# Nanobody design against a Pseudodesulfovibrio indicus Hpt domain-containing protein

Target: MPRIPVTVDPELEPIMARYLDLRRQELIALKAALDKEDYDSVIEFGHTLKGNGSSYGFPRLSELGRELEGAGAARDRDAAIELAGEVGYFLDNVDITFG

Starting nanobody: QVQLQESGGGLVQAGGSLRLSCAASGSISRININGWYRQAPGKQRELVAHSDSSGFTFYADSVKGRFTISRDNAKNTVYLQMNSLKPEDTAVYYCNAPYQLSPDVIKRYWGQGTQVTVSS

Predicted structure:
């Protein structure tokens, strides 16, 4: 049973699966960017996630985005890899209720 | 505080076009996503289009290819361009921007609506 319960605005239900799928695709691209030490892409991913995570009902994603943006700016590969893993864990374990 | 105001509705013949605007006032930089909804008499309100600041968009099947959502961040305004309008598009159109103020609080901002009437 997933361990991350989240309540999301019901009017977002029609777009939620697409939103989450896009984040999973971007996470794959982020991991590839980290392999290439492309920290501009890490910063961009972090900035986007920080900017919209909470608006979709996922404040944890906004927090992770902020930390990823900082890790990218610092060129801290190990921190960025760990944070990317935490994003993946959230996406794999979030349990959404619309209410 | 944030307020949303729709405009641009009206009466138009089938096949015509309208452009709706949703203008936000107050702390507009806190609005990162928004949706256009419509409600016809006797029907439930439905999501028509959705966008966010990252460029993600979504359209209901009934409007794909005919409606386009866009943003002008300099004017703090979101638009819905409606082309090839049909009588079944007749409804009150609402702009919505849910925003999470804190971990436990989501504030919903709804406009007052703008009437779109499409005559045959």
């Amino acid at each position: 049973m997933p361990r991350i319960p989240v309540t999301v605005d019901p009017e977002l239900e029609p777009i939620m699966a697409r939103y989450l799928d896009l984040r999973r695709q971007e996470l794959i691209a982020l991991k590839a960017a980290l392999d290439k030490e492309d920290y501009d892409s890490v910063i961009e991913f972090g900035h986007t996630l920080k900017g919209n995570g909470s608006s979709y009902g996922f404040p944890r994603l906004s927090e992770l985005g902020r930390e990823l943006e900082g890790a990218g700016a610092a060129r801290d590969r190990d921190a960025a890899i760990e944070l990317a893993g935490e994003v993946g864990y959230f996406l794999d374990n979030v349990d959404i209720t619309f209410g | 505080q944030v307020q949303l105001q729709e405009s641009g509705g009206g009466l138009v013949q089938a096949g015509g076009s309208l452009r709706l605007s949703c203008a936000a006032s107050g702390s507009i930089s806190r609005i990162n996503i928004n949706g256009w909804y419509r409600q016809a008499p006797g029907k439930q309100r439905e999501l028509v289009a959705h966008s966010d600041s990252s460029g993600f968009t979504f359209y209901a099947d009934s409007v794909k290819g005919r409606f386009t959502i866009s943003r002008d961040n300099a004017k703090n305004t979101v638009y819905l361009q409606m082309n090839s309008l049909k009588p079944e598009d007749t409804a009150v159109y609402y702009c919505n921007a849910p925003y999470q103020l804190s971990p436990d609080v989501i504030k919903r901002y709804w406009g007052q609506g703008t009437q779109v009437t499409v005559s045959s």

The site on this Hpt domain-containing protein was mostly helical, covering target residues E11 to L22 and T48 to Y56, plus D9 in a loop. The starting nanobody met it with all three CDRs and framework residues Y37, L47 and W110. Both chains are numbered sequentially, without an antibody scheme, and mutations always refer to the nanobody.

Every structure and every effect on binding below came from a computed model of the interface, and none was measured. Each step was compared with the working design, the best one up to that point.

## 1. D52->Y + S54->N + F58->G

These CDR2 mutations were predicted to destabilize the complex severely and were dropped. Nanobody D52 had hydrogen-bonded to target Y56, S54 had grazed target T48 and N52, and F58 had rested against target P14 and I15. The variant could not be placed reliably, and no single mutation could be blamed.

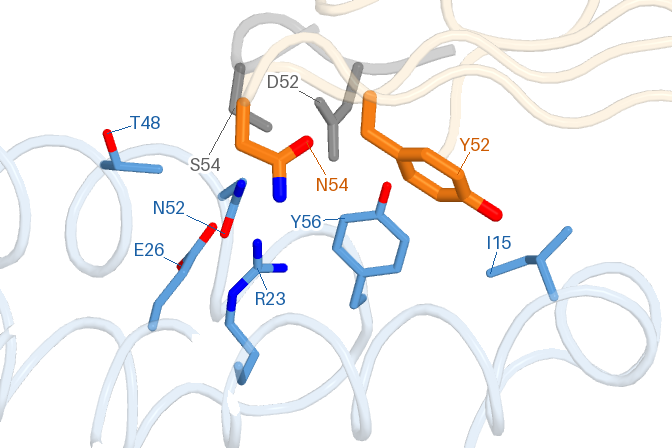
D52->Y and S54->N overlaid on the earlier pose near target T48, N52 and Y56, with old side chains gray, new ones orange and target residues blue. Throughout, dashed lines are the polar contacts of just the one model drawn; a bond that most other predictions lack is treated as absent in the text.

## 2. F56->G

This variant came out far behind in the prediction and was discarded. The CDR2 ring had covered target I15, R18 and L22. Glycine offered no side chain to bury against that largely nonpolar surface, which probably explained why the pose became uncertain.

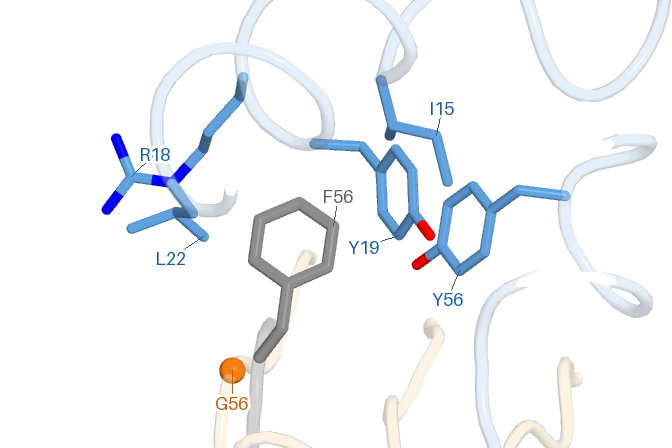
F56->G beside target I15, R18, Y19 and L22.

## 3. Q100->L

The modelled interaction was essentially unchanged, so glutamine stayed. Either side chain at this CDR3 position lay against target S54, suggesting that the amide mattered little. The backbone of nanobody P103 gained a hydrogen bond to the same serine, while nanobody I33 lost touch with target L12.

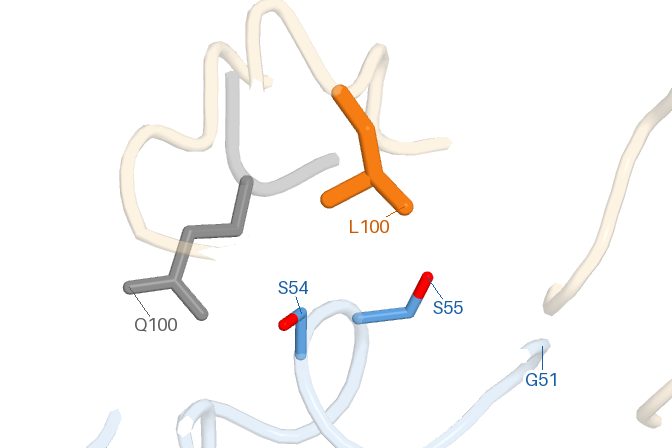
Q100->L near target G51, S54 and S55, with the old binder overlaid on the new pose.

## 4. S54->L + F58->Y + R108->E

The combination was a much poorer predicted binder and was set aside. In CDR3, R108 had formed salt bridges with target D9 and E11, so glutamate would bring like charges together. That was a plausible cause, but the pose was unreliable and the two CDR2 mutations could also have contributed.

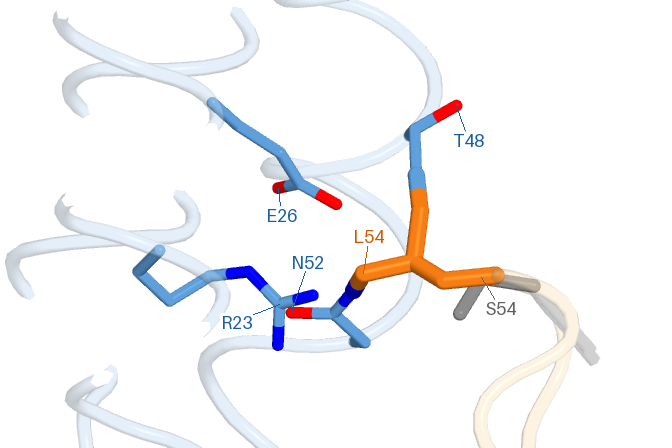
S54->L near target R23, E26, T48 and N52.

## 5. D52->W

Tryptophan was expected to reduce affinity sharply, and aspartate was retained. No dependable pose emerged. A bulky indole could hardly reproduce the compact carboxylate's hydrogen bond to target Y56, and it may also have crowded the interface.

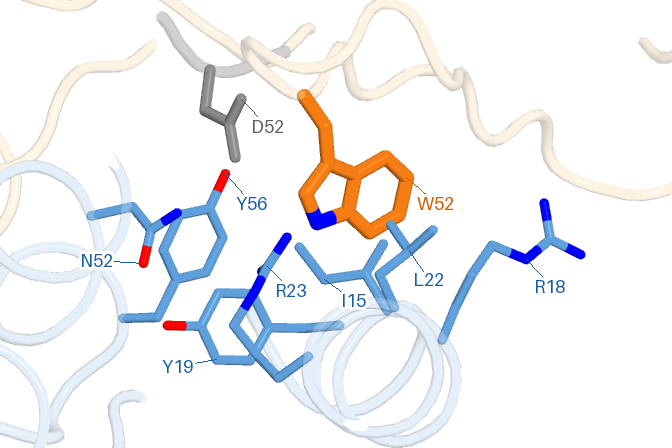
D52->W among target Y19, L22, N52 and Y56.

## 6. Y99->K

This CDR3 mutation came out level in the prediction and was not adopted. Neither tyrosine nor lysine held a steady contact with the target, which fitted the indifference to charge. Target L12 merely traded nanobody I33 for R108 as a neighbour.

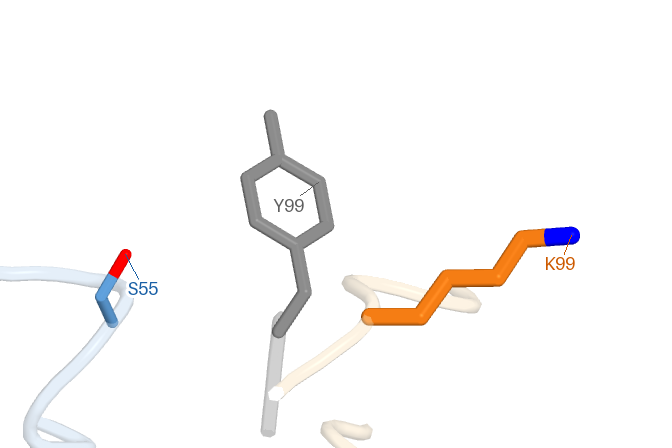
Y99->K with target S55.

## 7. D52->S

The modelled interaction got much weaker, and the mutation was rejected. Serine was small and able to hydrogen-bond, yet it too left the pose unresolved. Crowding therefore could not be the whole explanation at this position. Aspartate's reach or charge probably mattered for engaging target Y56.

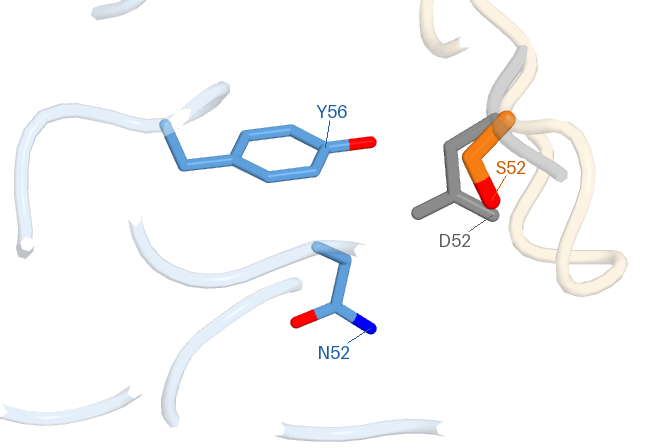
D52->S next to target N52 and Y56.

## 8. F56->D

Aspartate made a poorer predicted binder and was not kept, though the drop was smaller than with glycine. A carboxylate might in principle pair with target R18, but no trustworthy pose supported that. It was probably a poor substitute for a ring against target I15 and L22.

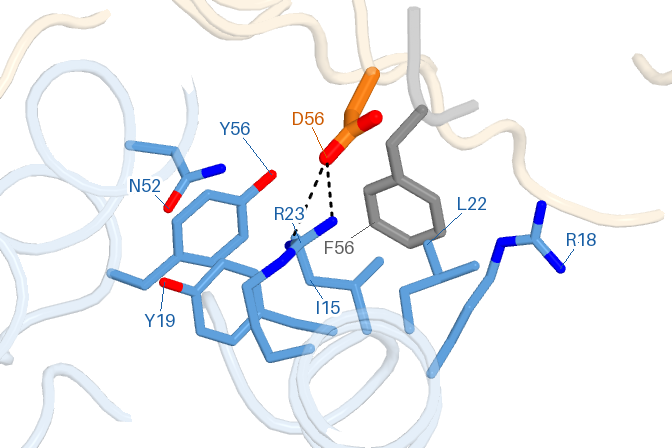
F56->D facing target I15, R18, Y19 and L22.

## 9. F56->D + F58->A + N96->T

This set fell far behind in the prediction and was abandoned, with no clear binding mode. It removed both CDR2 rings from the target helix bearing P14, I15, R18 and L22. Nanobody N96 in CDR3 had made no lasting contact. The drop exceeded that of F56->D alone, but the extra cost could not be divided between the other two mutations.

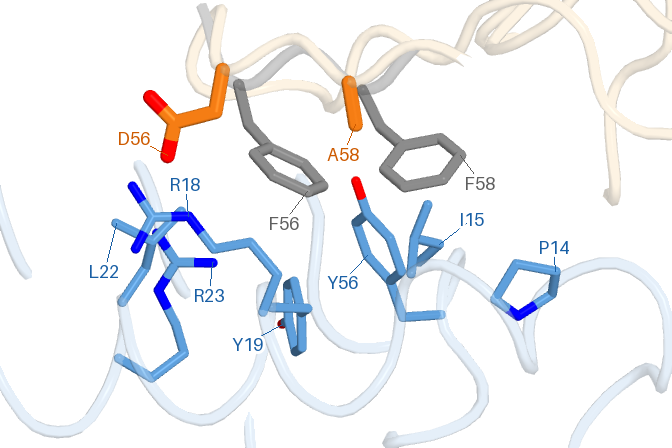
F56->D and F58->A overlaid on the earlier pose, along target P14, I15, R18 and L22.

## 10. D52->G + P98->S + Q100->L

These mutations were predicted to destabilize the complex greatly and were not carried forward. The model found no convincing placement. Q100->L had been neutral alone, and P98 in CDR3 had only brushed target S55. Losing the aspartate's bond to target Y56 was thus the likeliest cause, although it was not isolated here.

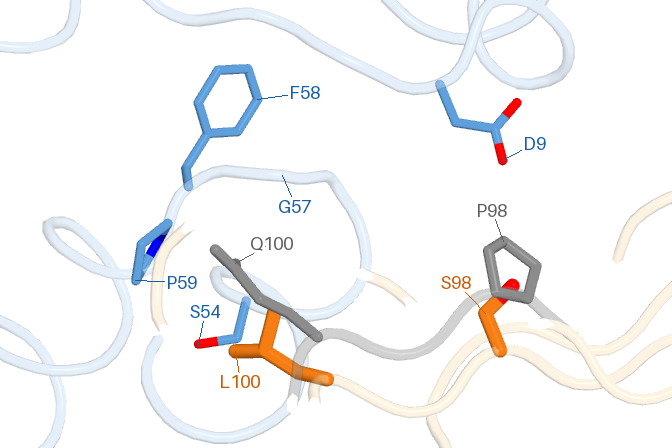
Q100->L and P98->S near target D9, S54, G57 and P59.

## 11. N32->S + F56->M + R108->V

The modelled interaction got weaker, and the working design stood. In CDR1, where asparagine had made only glancing contact, serine hydrogen-bonded to target S55 and the backbone of target G51. However, methionine reached only L22 of the target patch that phenylalanine had covered.

Valine still touched target D9 and made a backbone hydrogen bond to it, but the arginine's salt bridges were gone. Nanobody I33 also left target L12. Together the losses apparently outweighed the new hydrogen bonds.

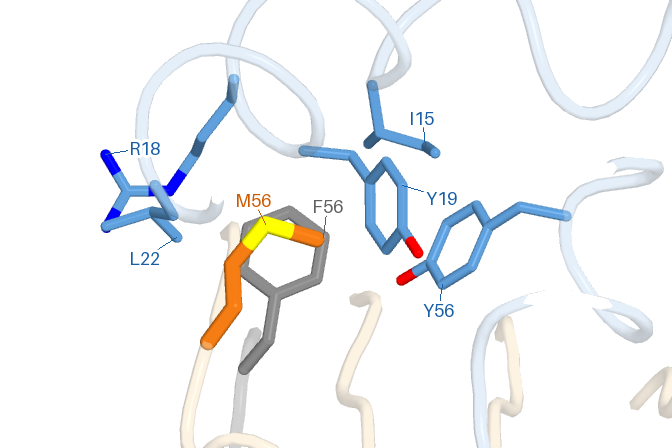
F56->M beside target I15, R18, Y19 and L22.

## 12. D52->S + F56->N + F58->L

The variant was a far poorer predicted binder, lacked a credible pose and was discarded. D52->S had been very costly alone, and asparagine put a polar group where a ring had met target I15 and L22. The result therefore said little about leucine at nanobody position 58.

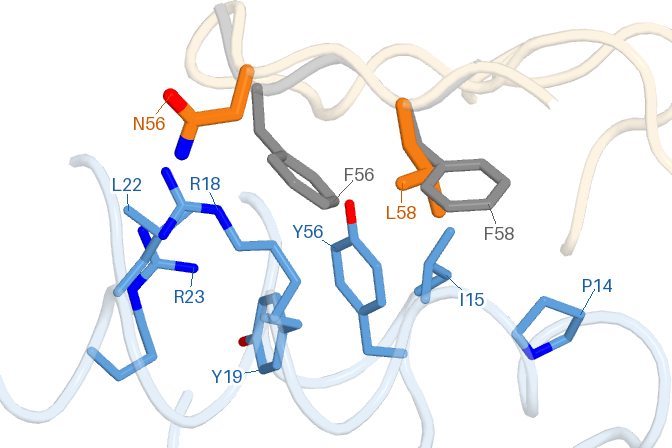
F58->L and F56->N overlaid on the earlier pose, near target P14, I15, R18 and L22.

## 13. D52->F + S54->L + N96->H

This trio was expected to reduce affinity and was passed over. Phenylalanine could not supply the aspartate's hydrogen bond to target Y56, whereas the other two positions had touched the target lightly or not at all. With the pose in doubt, contacts could not explain why the drop was milder than in the earlier D52 variants.

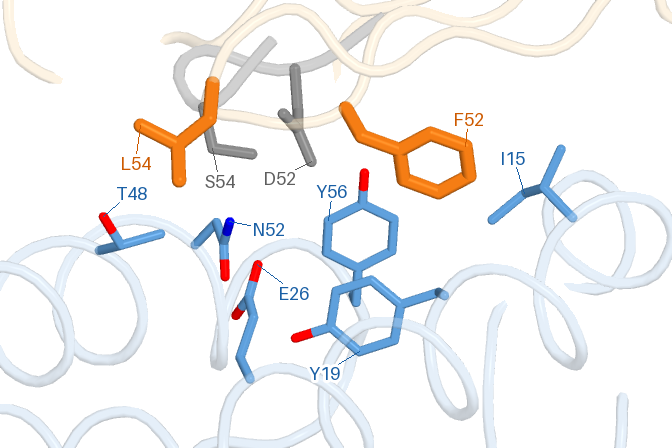
D52->F and S54->L overlaid on the earlier pose, near target Y19, T48, N52 and Y56.

## 14. S54->W

The modelled interaction got much stronger, and this variant became the working design. Serine had only skimmed target T48 and N52, but tryptophan lay across target T48, G51, N52 and S55. A glycine leaves a helix surface open, so the flat indole probably gained by settling close over G51 and its neighbours. Nanobody Q100 also gained a hydrogen bond to target S54, while nanobody I33 lost contact with target L12.

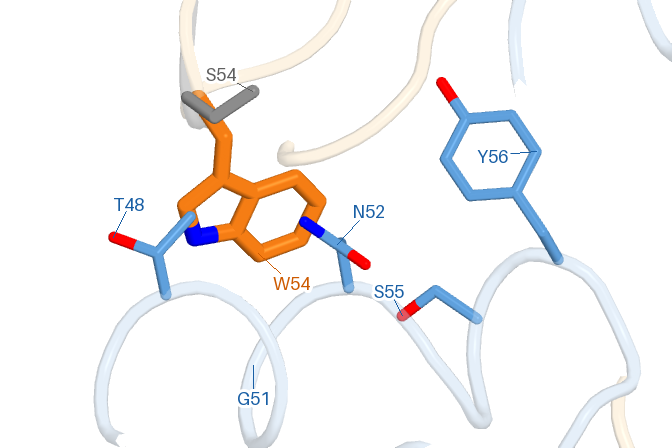
S54->W against target T48, G51, N52 and S55.

## 15. I33->V + D52->I + I106->Y

The set came out far behind the W54 design in the prediction and was dropped. It shortened a CDR1 side chain touching target S55 and Y56, enlarged a CDR3 one touching target S55, and removed the carboxylate bonded to target Y56. No reliable pose remained. The aspartate's loss was again a suspect, but the effects could not be separated.

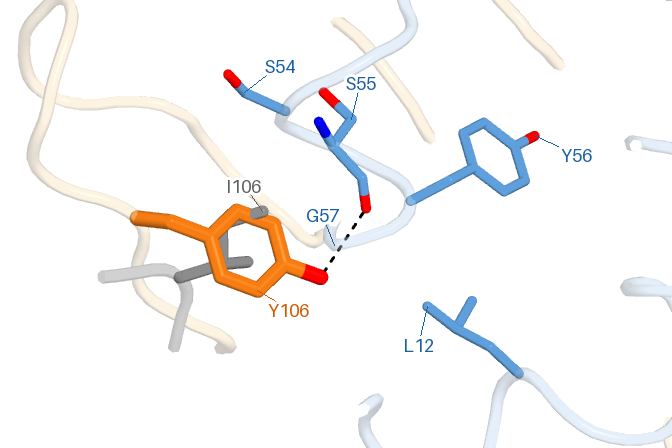
I106->Y near target L12, S54, S55 and Y56.

## 16. D52->E + F58->Y + I106->E

These mutations were expected to reduce affinity heavily and were rejected. Glutamate kept the charge at position 52 but lengthened the side chain, possibly misplacing it for target Y56. Tyrosine added a hydroxyl near target I15, and the other glutamate replaced a nonpolar contact with target S55. The uncertain pose left all three explanations open.

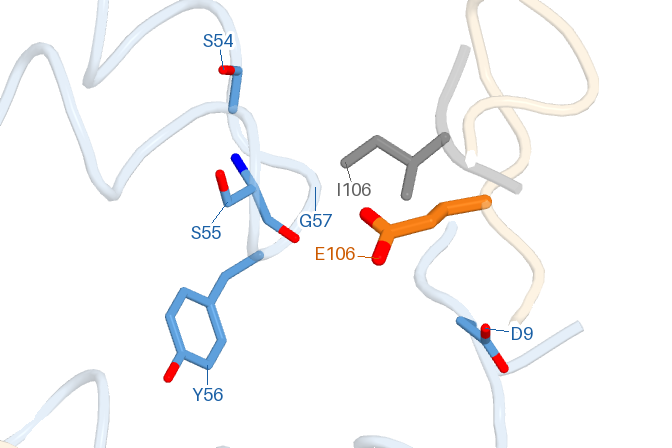
I106->E overlaid on the earlier pose, near target D9, S54, S55 and Y56.

## 17. H50->V + W54->Q + F56->M

This CDR2 combination was predicted to destabilize the complex strongly and was not kept. Nanobody H50 had touched target I15 and hydrogen-bonded to target Y56, a bond valine could not make. The variant also gave up the indole over target G51 and the F56 ring, which by now also reached target Y19 and Y56. It had no well-defined pose, and the losses may have added up.

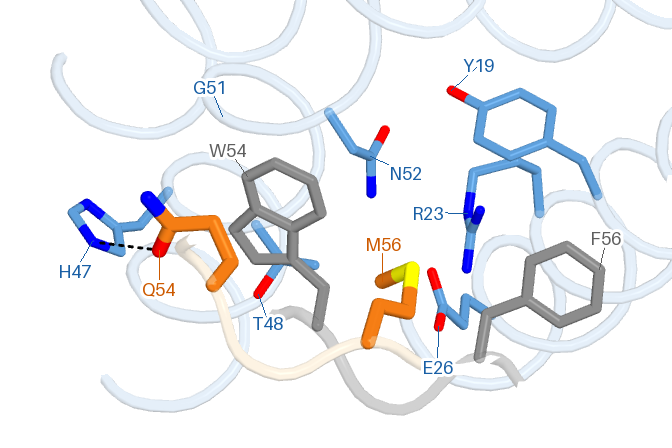
F56->M and W54->Q near target Y19, T48, G51 and N52.

## 18. P98->L

Leucine gave a better predicted binder and joined W54 in the working design. Proline had held no steady contact in the W54 design, whereas leucine reached target S55. Nanobody N32 gained a hydrogen bond to that serine, and Q100 lost its bond to target S54. The gain probably came from closer packing around target S55, perhaps helped by a freer CDR3 backbone.

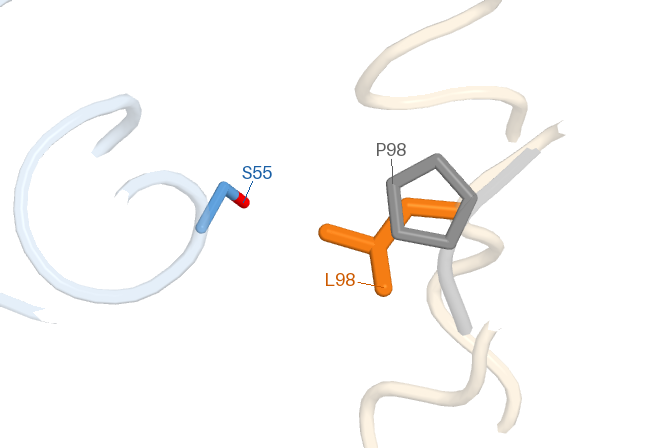
P98->L beside target S55.

## 19. I33->L + N34->T + F58->L

The three together came out ahead in the prediction and were all retained. L33 kept the contacts with target S55 and Y56, L58 kept the one with target I15, and CDR1 position 34 still had no steady contact. In the framework, L47 newly reached target I15 and W110 hydrogen-bonded to target E11. A subtle reseating may have produced the gain, but no single mutation could be credited.

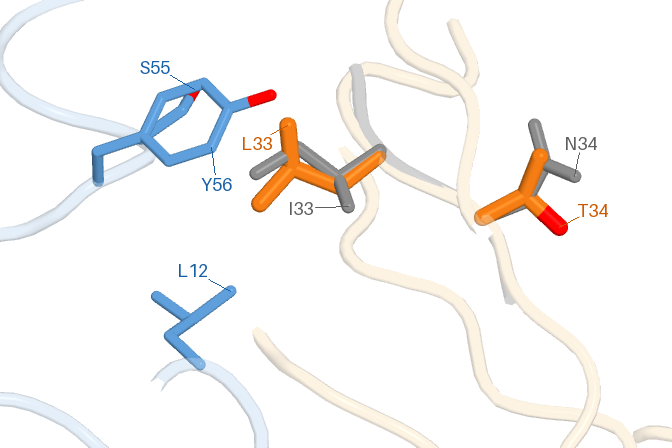
I33->L and N34->T near target L12, S55 and Y56.

## The final design and what the target favors

The best design carried I33->L + N34->T + S54->W + F58->L + P98->L. It was a far better predicted binder than the start, with a confidently modelled interface.

Final nanobody: QVQLQESGGGLVQAGGSLRLSCAASGSISRINLTGWYRQAPGKQRELVAHSDSWGFTLYADSVKGRFTISRDNAKNTVYLQMNSLKPEDTAVYYCNALYQLSPDVIKRYWGQGTQVTVSS

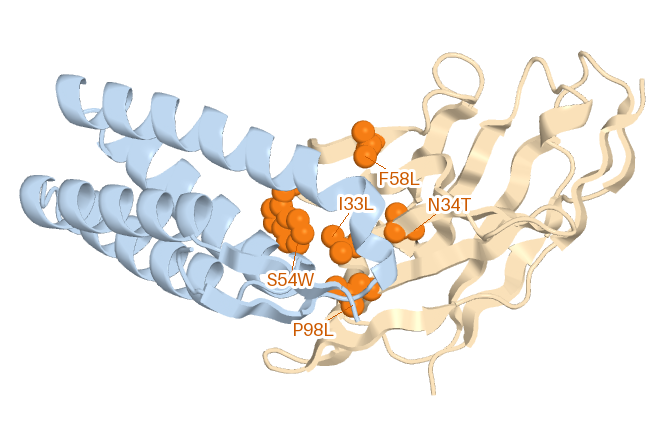
The whole final complex, with the target pale blue, the binder pale orange and side chains that differ from the start as orange spheres.

The predictions favored an interface built around CDR2. They called for aspartate at nanobody position 52, hydrogen-bonding to target Y56 alongside H50, and a broad aromatic on either side: W54 over target T48, G51, N52 and S55, and F56 against target I15, R18, Y19 and L22. Position 58 needed no ring, since leucine served against target I15.

Around target S55, the models favored leucine at nanobody position 98 and accommodated it at 33, with N32 supplying a hydrogen bond. At the acidic edge, they retained R108 paired with target D9, and Y37 and W110 bonded to target E11, while L47 covered target P14 and I15. Positions 99 and 100 tolerated the single substitutions tried.

The predictions argued most clearly against replacing D52 or exchanging the F56 ring for a tiny or charged residue. They also disfavored variants lacking H50 or R108, though those were changed only in combination with other positions.